Researcher: The target is a bacterial DUF3870 domain-containing protein: MKEIKTVYFISYAKLPNNTSAGALLDYIGLGLYIDYQSGMIEDVAITLLTDEAKLYLKDLMVGFNLHERPLDELVQRIEFHYHGMSQKAIIVVLKAVYERYCHWKKENPTI

The starting antibody Fv, numbered sequentially along each chain, is: VH: QVQLVQSGAEVRKPGASVKVSCKASGDFFGDAAISWVRQAPGQGLEWMGGIIPSKGTINYAQAFQGRVTITANESTSTAYMELSSLRSEDTAIYYCARSLRSQNFFAYWGAGTLVTVSS VL: DIQMTQSPSTLSASIGDRVTITCRASEGISSYLAWYQQKPGKAPKLLIYKASWLFSGAPSRFSGSGSGTDFTLTISSLQPDDFATYYCQQYYSYPFTFGGGTKLEIK

Folding the sequences together gives this model.
């Protein structure tokens, strides 16, 4: 039938929180749907942002090839184009997701 | 990697209809837009319309409104384009093309289906 | 409808040349512009999306620039595999529209 060629990796990071005393800790989640054969980011899941910000960040990341290009190029896209309060947290989570993907890939070389 | 496999070449007379299929492999069929693009002999590319199968969202180019019907079947991962009231000017290669999720550029293309309209 | 005007319609160039193809939109499309390469008898192949981002598998000698209405595709050093027809396409608003194409021929 259909052959599934993507894997999904998600991580979370704390956001800066400027609410009142007793403030809630907010976490931003970033998940990548990765075609593990080609290295293509096929989709991105993002939590805790407006729909417009999610679409904008998806616009920056979907289509990037993790096997062909260094992650720093994707980081630089986010740094240049996305100036939200969550920018640094997104970059931290992106790096964490990438490292987990790379570890998984090394542990599963025949896949 | 996504493959788009299109149905074979068709020959029709003017006034008939033709239905071309496009079977997609890979993930996210329902969430990615499937578009139809045609190319007459020696001519450029012309977007005809597209569908997002899971949402049922359909958009047609005005030039084809009323003559083109685009549908999809998620259980078979197949999109269809039917063009009615054929004219000789409709002789062209008809491509299906698929975006990535949340994107509208055409990342993957079928090999095309030649439709010849002649009397 | 947003009209896409490509120039030139035909371009002759030699291996090793730097080649530039332009595309103009009739109204602002931000950066929602794609470039496709098509060889005779084959389907188009995506090279660049979002005006300047190289798609997976596209050679690094291809680059794109521009925003708003004026866009360029550049091939830094022409290779034999690059002789093809190139199309721009806006995907900013429906209906999505293509430029008329630029046929790149060997000189």
């Amino acid at each position: 039938m259909k052959e599934i060629k993507t894997v999904y990796f998600i991580s979370y990071a704390k956001l800066p929180n400027n609410t009142s005393a007793g403030a809630l800790l907010d976490y931003i989640g970033l998940g990548l749907y990765i075609d593990y054969q080609s290295g293509m980011i096929e989709d991105v899941a993002i939590t805790l942002l407006t729909d417009e910000a999610k679409l904008y960040l998806k616009d920056l990341m979907v289509g990037f090839n993790l096997h062909e290009r260094p992650l720093d190029e994707l980081v630089q896209r986010i740094e240049f184009h996305y100036h939200g309060m969550s920018q640094k947290a997104i970059i931290v989570v992106l790096k964490a997701v990438y490292e987990r993907y790379c570890h998984w890939k090394k542990e599963n070389p025949t896949i | 990697q996504v493959q788009l496999v299109q149905s074979g070449a068709e020959v029709r007379k003017p006034g008939a209809s033709v239905k071309v299929s496009c079977k997609a492999s890979g993930d996210f069929f329902g969430d990615a837009a499937i578009s139809w693009v045609r190319q007459a002999p020696g001519q450029g590319l012309e977007w005809m319309g597209g569908i997002i199968p899971s949402k049922g969202t359909i958009n047609y180019a005005q030039a084809f409104q009323g003559r083109v019907t685009i549908t999809a079947n998620e259980s078979t991962s197949t999109a269809y384009m039917e063009l009615s009231s054929l004219r000789s000017e409709d002789t062209a290669i008809y491509y299906c093309a698929r975006s990535l999720r949340s994107q509208n550029f055409f990342a993957y293309w079928g090999a095309g289906t030649l439709v010849t309209v002649s009397s | 409808d947003i009209q896409m005007t490509q120039s030139p319609s035909t371009l002759s160039a030699s291996i090793g040349d730097r080649v530039t193809i332009t595309c103009r939109a009739s109204e602002g499309i931000s950066s929602y512009l794609a470039w496709y390469q098509q060889k005779p008898g084959k389907a188009p192949k995506l090279l660049i999306y979002k005006a300047s981002w190289l798609f997976s598998g596209a050679p690094s000698r291809f680059s794109g620039s521009g925003s708003g209405t004026d866009f360029t595709l550049t091939i830094s050093s022409l290779q034999p595999d690059d002789f093809a027809t190139y199309y721009c396409q806006q995907y900013y608003s429906y209906p999505f529209t293509f430029g008329g194409g630029t046929k790149l021929e060997i000189k």

Modeller: The structures, and every verdict on whether an edit helps, harms or preserves binding, are computed rather than measured.

Researcher: One design combines heavy-chain Arg101Ile with light-chain Tyr32Asn and Ser56Arg. Arg101 salt-bridges target Asp43, Tyr32 grazes target Asp59, and Ser56 hydrogen-bonds to target Asn65 and Glu68. Is binding tighter or looser?

Modeller: Much looser, by prediction, with no reliable pose. Isoleucine cannot keep the salt bridge, but any of these edits could be responsible.

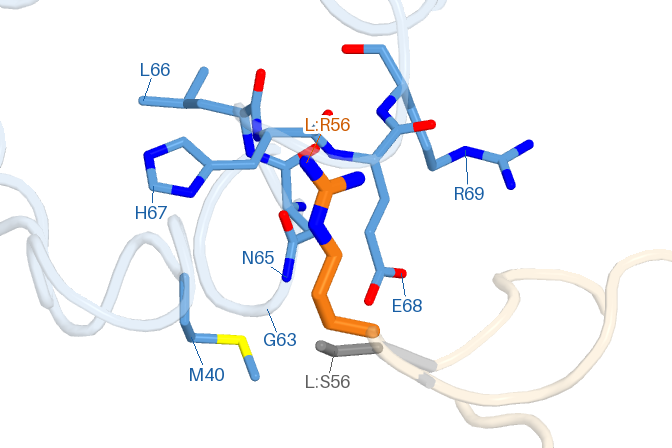
Light-chain Ser56Arg is overlaid on the earlier pose near target Asn65 and Glu68, with the old side chain gray, the new one orange and target residues blue. Dashes in these pictures mark polar contacts in a single prediction; only those that persist from model to model count as bonds in the text.

Researcher: Heavy-chain Asp27, in CDR-H1, lies against target Ile4 and hydrogen-bonds to target Thr6. Which way does Asp27Leu push binding?

Modeller: Downward, in the prediction. Leucine's side chain cannot hydrogen-bond, but the pose is too uncertain to establish that as the cause.

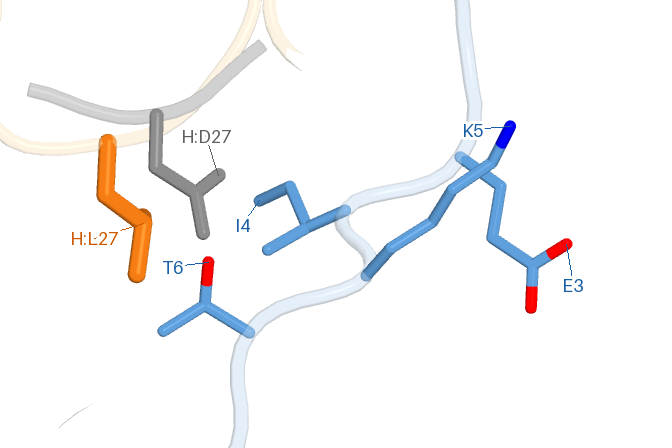
Heavy-chain Asp27Leu is shown with target Ile4 and Thr6.

Researcher: Light-chain Lys50, in CDR-L2, salt-bridges Asp59 on a target helix. What is the expected effect of Lys50Arg?

Modeller: It is expected to enhance binding greatly, and becomes the incumbent. The salt bridge persists, while heavy-chain Asp27 loses contact with target Ile4 and the Thr6 backbone. Arginine's broad guanidinium group may engage the carboxylate better, though the contacts alone don't explain so large a gain.

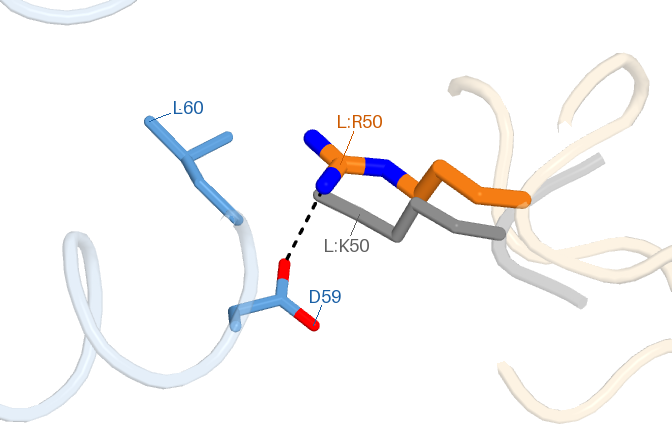
Light-chain Lys50Arg is shown with target Asp59 and Leu60.

Researcher: Heavy-chain Ser102, in CDR-H3, rests against target Lys58. Does Ser102His bind more tightly or more loosely than the incumbent?

Modeller: More tightly, as modelled, so it is carried forward. Histidine keeps the Lys58 contact and adds a hydrogen bond to target Asp43, and heavy-chain Val2 meets target Ile4. The longer polar side chain probably reaches an acid that serine cannot.

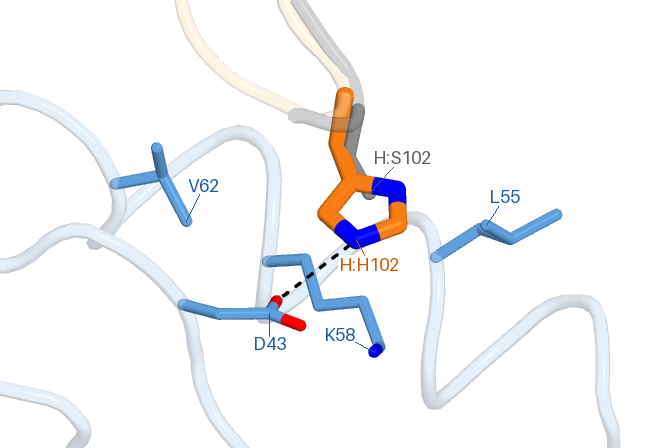
Heavy-chain Ser102His is shown with target Asp43 and Lys58.

Researcher: Take heavy-chain Gly26His and Arg101Asp with light-chain Tyr49Val. Gly26 brushes target Ile4, Arg101 pairs with target Asp43, and Tyr49 hydrogen-bonds to target Arg77 and the Gly63 backbone. Which direction does binding move?

Modeller: Sharply downward, by prediction, leaving no dependable pose. Aspartate facing Asp43 would turn attraction into repulsion, though the other edits may contribute.

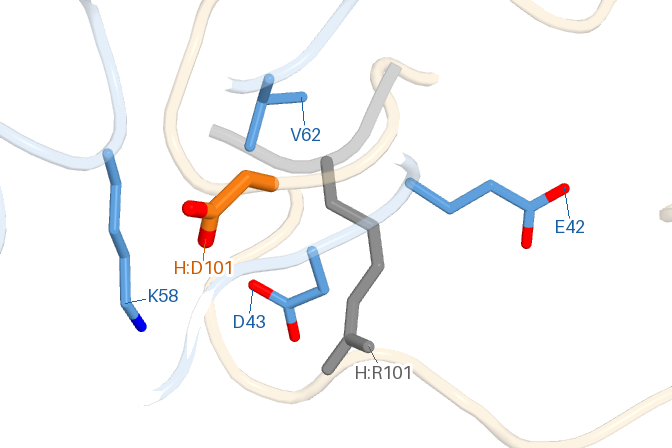
Heavy-chain Arg101Asp is shown with target Glu42 and Asp43.

Researcher: What should I expect from heavy-chain Phe28Tyr and Arg98Ser with light-chain Trp53Phe? Phe28 touches target Glu42, Arg98 has no steady partner on the target, and Trp53 lies against target Leu60 and Arg77.

Modeller: Greatly diminished binding is expected, and the pose is uncertain. A smaller ring might cover Leu60 and Arg77 less well, or Arg98 might support its own loop. This design cannot separate those possibilities.

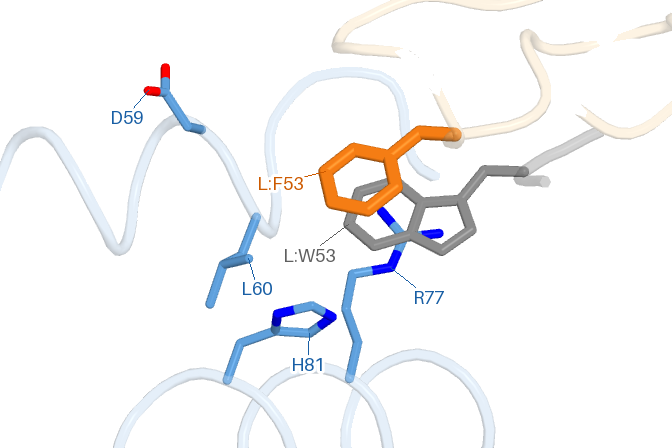
Light-chain Trp53Phe is shown with target Leu60 and Arg77.

Researcher: In the incumbent, light-chain Tyr32 of CDR-L1 touches target Asp59 and hydrogen-bonds to it. Is Tyr32Glu tighter or looser?

Modeller: Far looser, the prediction says, with no convincing pose. Glutamate replaces a hydrogen-bond donor with a negative charge, which Asp59 probably repels.

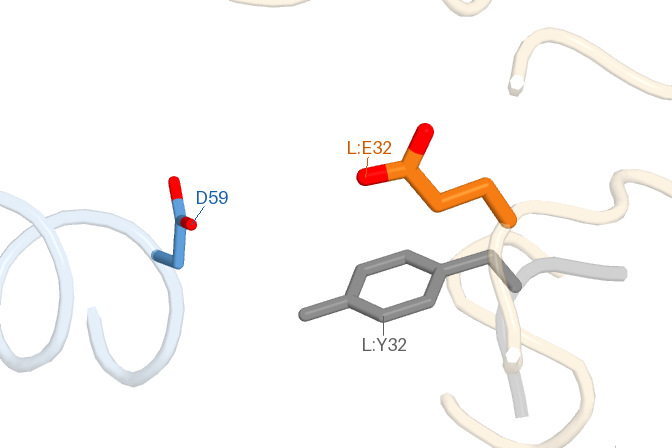
Light-chain Tyr32Glu is shown with target Asp59.

Researcher: Consider heavy-chain Gln103Arg with light-chain Arg50Lys and Trp53Tyr. Gln103 hydrogen-bonds to the backbone of target Asp59 and Val62, Arg50 pairs with Asp59, and Trp53 covers target Leu60 and Arg77. Where does binding go?

Modeller: Steeply down, as computed, without a trustworthy pose. Returning to lysine undoes an earlier gain and is a likely contributor. The costs of replacing glutamine and tryptophan remain unresolved.

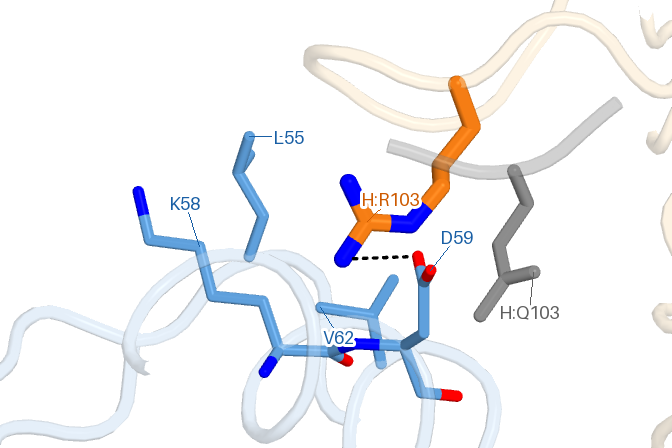
Heavy-chain Gln103Arg is shown with target Asp59 and Val62.

Researcher: What is expected of heavy-chain Phe28Tyr alone, where phenylalanine sits against target Glu42?

Modeller: Essentially no effect on binding is expected, so the incumbent stays. Tyrosine keeps the contact and adds a hydrogen bond to Glu42, while heavy-chain Val2 leaves target Ile4. The new bond may do little more than replace one to water.

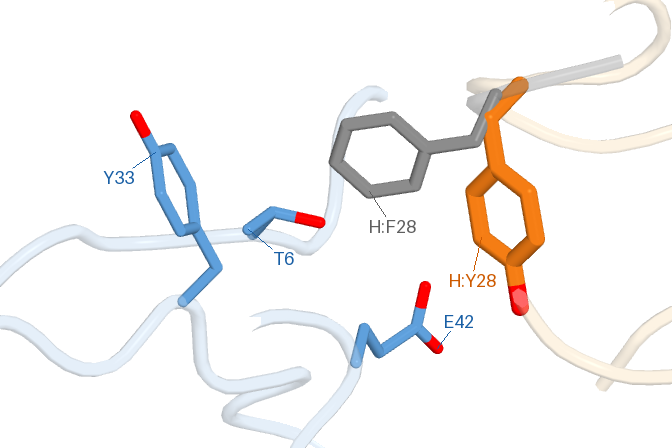
Heavy-chain Phe28Tyr is shown with target Thr6, Tyr33 and Glu42.

Researcher: Light-chain Tyr49, a framework residue, hydrogen-bonds to target Gly63 and Arg77. Does Tyr49Asp tighten or loosen binding?

Modeller: It is predicted to loosen it greatly, and no clear pose emerges. Aspartate might seem a partner for Arg77, but it is short and costly to bury. Losing the aromatic ring probably matters too.

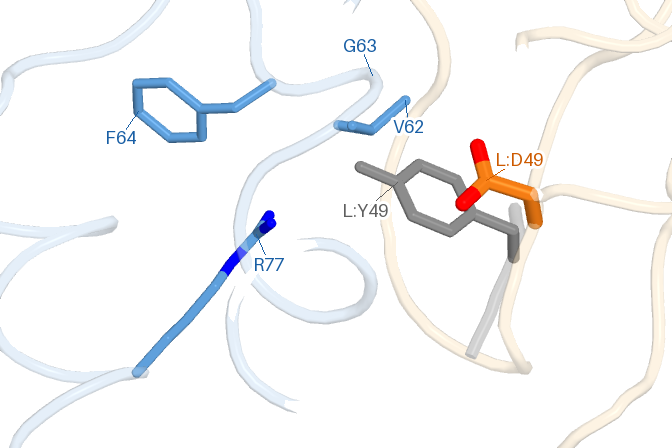
Light-chain Tyr49Asp is shown with target Gly63 and Arg77.

Researcher: Heavy-chain Leu100, in CDR-H3, nestles against target Val62. Which way does Leu100Gly push binding?

Modeller: Far downward, in the model, with no settled pose. Glycine removes the hydrophobic side chain and may also make the loop too flexible.

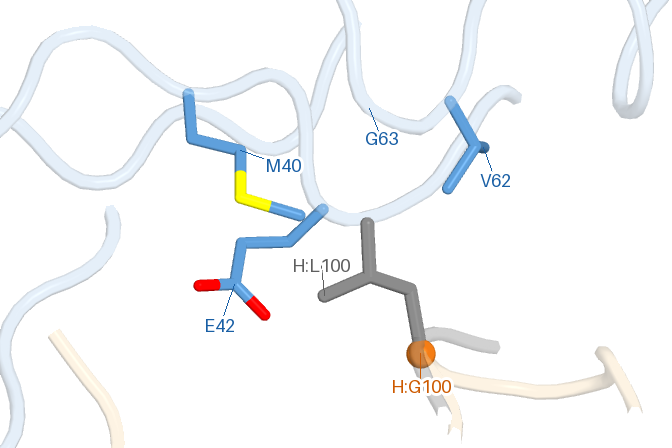
Heavy-chain Leu100Gly is shown with target Met40 and Val62.

Researcher: What is the expected effect of heavy-chain Leu100Ile and His102Phe with light-chain Tyr32Glu? The original residues contact target Val62, Asp43 and Lys58, and Asp59, respectively.

Modeller: Binding is expected to fall greatly, and the pose is unreliable. Tyr32Glu does comparable harm alone, so this says little about the others, although phenylalanine cannot keep histidine's hydrogen bond.

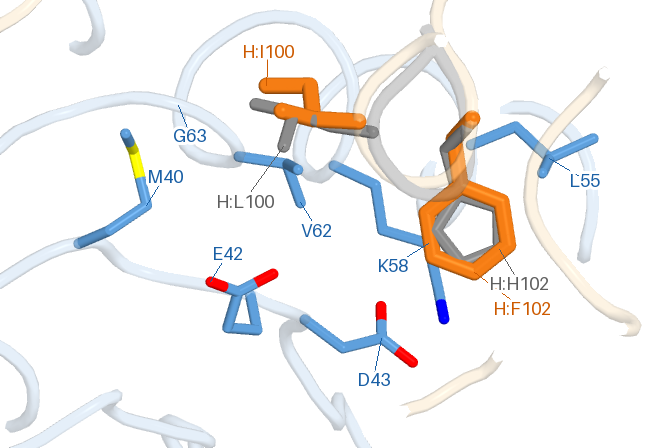
Heavy-chain His102Phe and Leu100Ile are overlaid on the earlier pose near target Asp43, Lys58 and Val62.

Researcher: Heavy-chain Arg101, in CDR-H3, lies against target Asp43 and salt-bridges it. Is Arg101Asn tighter or looser?

Modeller: Much looser, by prediction. The pose shifts, and asparagine hydrogen-bonds to target Asp59 instead. Heavy-chain His102 trades target Asp43 and Lys58 for Leu55. This suggests the long, positive arginine anchors the loop, and a neutral hydrogen bond elsewhere is a poor substitute.

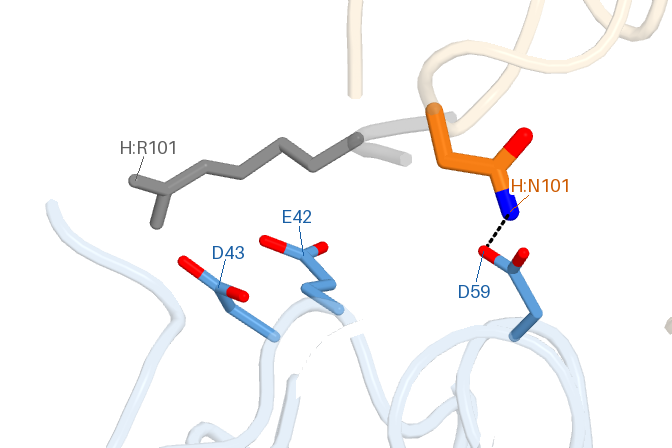
Heavy-chain Arg101Asn is shown with target Asp43 and Asp59.

Researcher: Heavy-chain Asp27 touches target Ile4 and hydrogen-bonds to target Thr6 in the incumbent. In which direction does Asp27Tyr move binding?

Modeller: Predicted binding stays about put, and the edit is not kept. Tyrosine retains Ile4 but drops the Thr6 bond, and light-chain Ser56 loses its bond to target Glu68. The Thr6 bond thus seems dispensable, and the contacts don't explain why leucine fares worse.

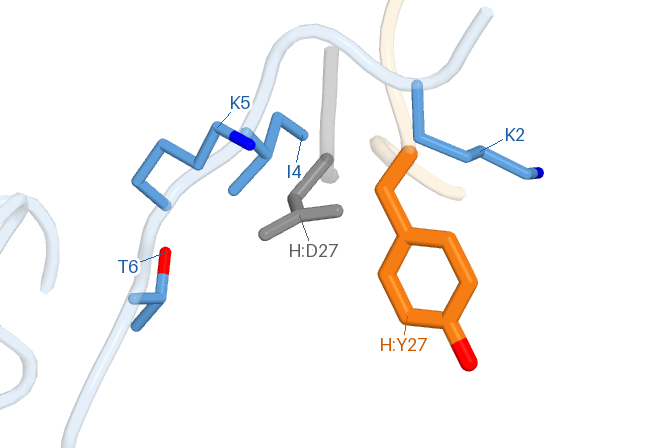
Heavy-chain Asp27Tyr is shown with target Ile4 and Thr6.

Researcher: What should I expect from light-chain Tyr32Arg, given tyrosine's hydrogen bond to target Asp59?

Modeller: Little change in binding is expected, so the incumbent stands. Arginine forms a salt bridge with Asp59. Both residues can donate a hydrogen bond to this acid, which may be why they are interchangeable while glutamate is not.

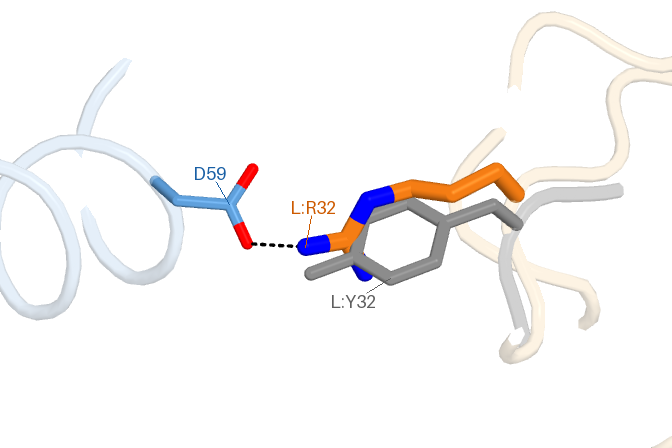
Light-chain Tyr32Arg is shown with target Asp59.

Researcher: Take heavy-chain Phe28Tyr with light-chain Tyr49Phe and Leu54Tyr. Phe28 touches target Glu42, Tyr49 hydrogen-bonds to target Gly63 and Arg77, and Leu54 touches target Arg69. Tighter or looser?

Modeller: Tighter, as predicted, and all three edits are kept. Tyr28 still meets Glu42, Phe49 rests on Gly63 without the hydrogen bonds, and Tyr54 lies against Arg69. The contact of heavy-chain Val2 with target Ile4 and the bond from light-chain Ser56 to target Glu68 disappear. An aromatic ring may suit arginine's flat, charged group. Since Phe28Tyr alone is neutral, the light-chain edits are the likelier source, but neither is isolated.

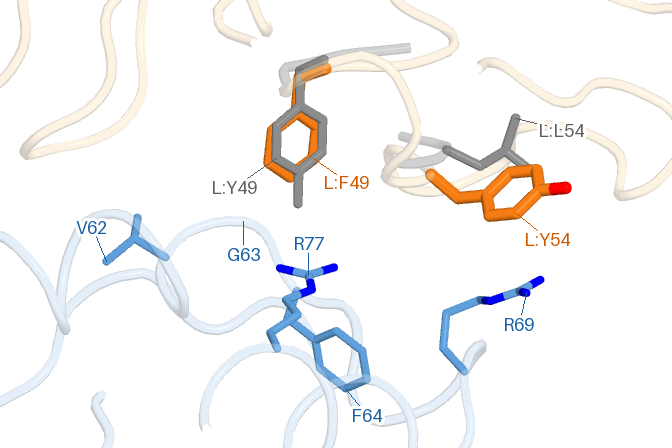
Light-chain Tyr49Phe and Leu54Tyr are shown with target Gly63, Arg69 and Arg77.

Researcher: Which design is best overall?

Modeller: That one, which is predicted to bind far better than the start. It carries heavy-chain Phe28Tyr and Ser102His with light-chain Tyr49Phe, Lys50Arg and Leu54Tyr: VH: QVQLVQSGAEVRKPGASVKVSCKASGDYFGDAAISWVRQAPGQGLEWMGGIIPSKGTINYAQAFQGRVTITANESTSTAYMELSSLRSEDTAIYYCARSLRHQNFFAYWGAGTLVTVSS VL: DIQMTQSPSTLSASIGDRVTITCRASEGISSYLAWYQQKPGKAPKLLIFRASWYFSGAPSRFSGSGSGTDFTLTISSLQPDDFATYYCQQYYSYPFTFGGGTKLEIK

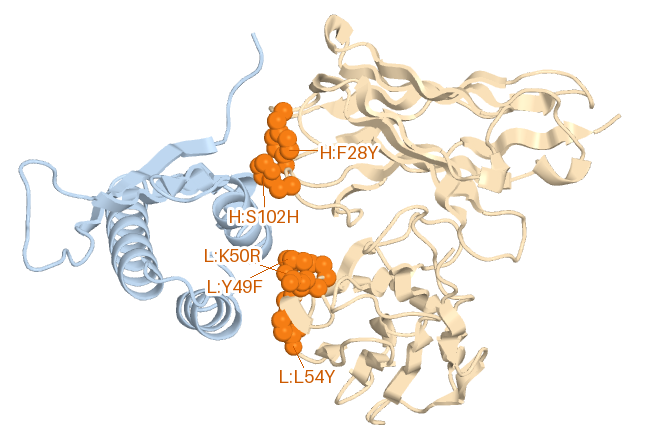
The final complex shows the target in pale blue, the binder in pale orange and the changed side chains as orange spheres.

Researcher: What does this target want from a binder?

Modeller: The predictions favor positive charges and hydrogen-bond donors facing its acids. Target Asp43 suits heavy-chain Arg101 and His102. Target Asp59 suits arginine over lysine at light-chain 50, and tyrosine or arginine at light-chain 32.

They also favor hydrophobic cover, with heavy-chain Leu100 on target Val62 and an aromatic ring at light-chain 49 over target Gly63. The best design also has light-chain Trp53 on target Leu60 and Arg77, light-chain Tyr54 on target Arg69, and heavy-chain Gln103 bonded to the target backbone, though none is tested alone. Heavy-chain 27 and 28 both tolerate tyrosine.

The predictions argue against acids at light-chain 32 or 49, leucine at heavy-chain 27, stripping the side chain from heavy-chain Leu100, and giving up the charge of heavy-chain Arg101.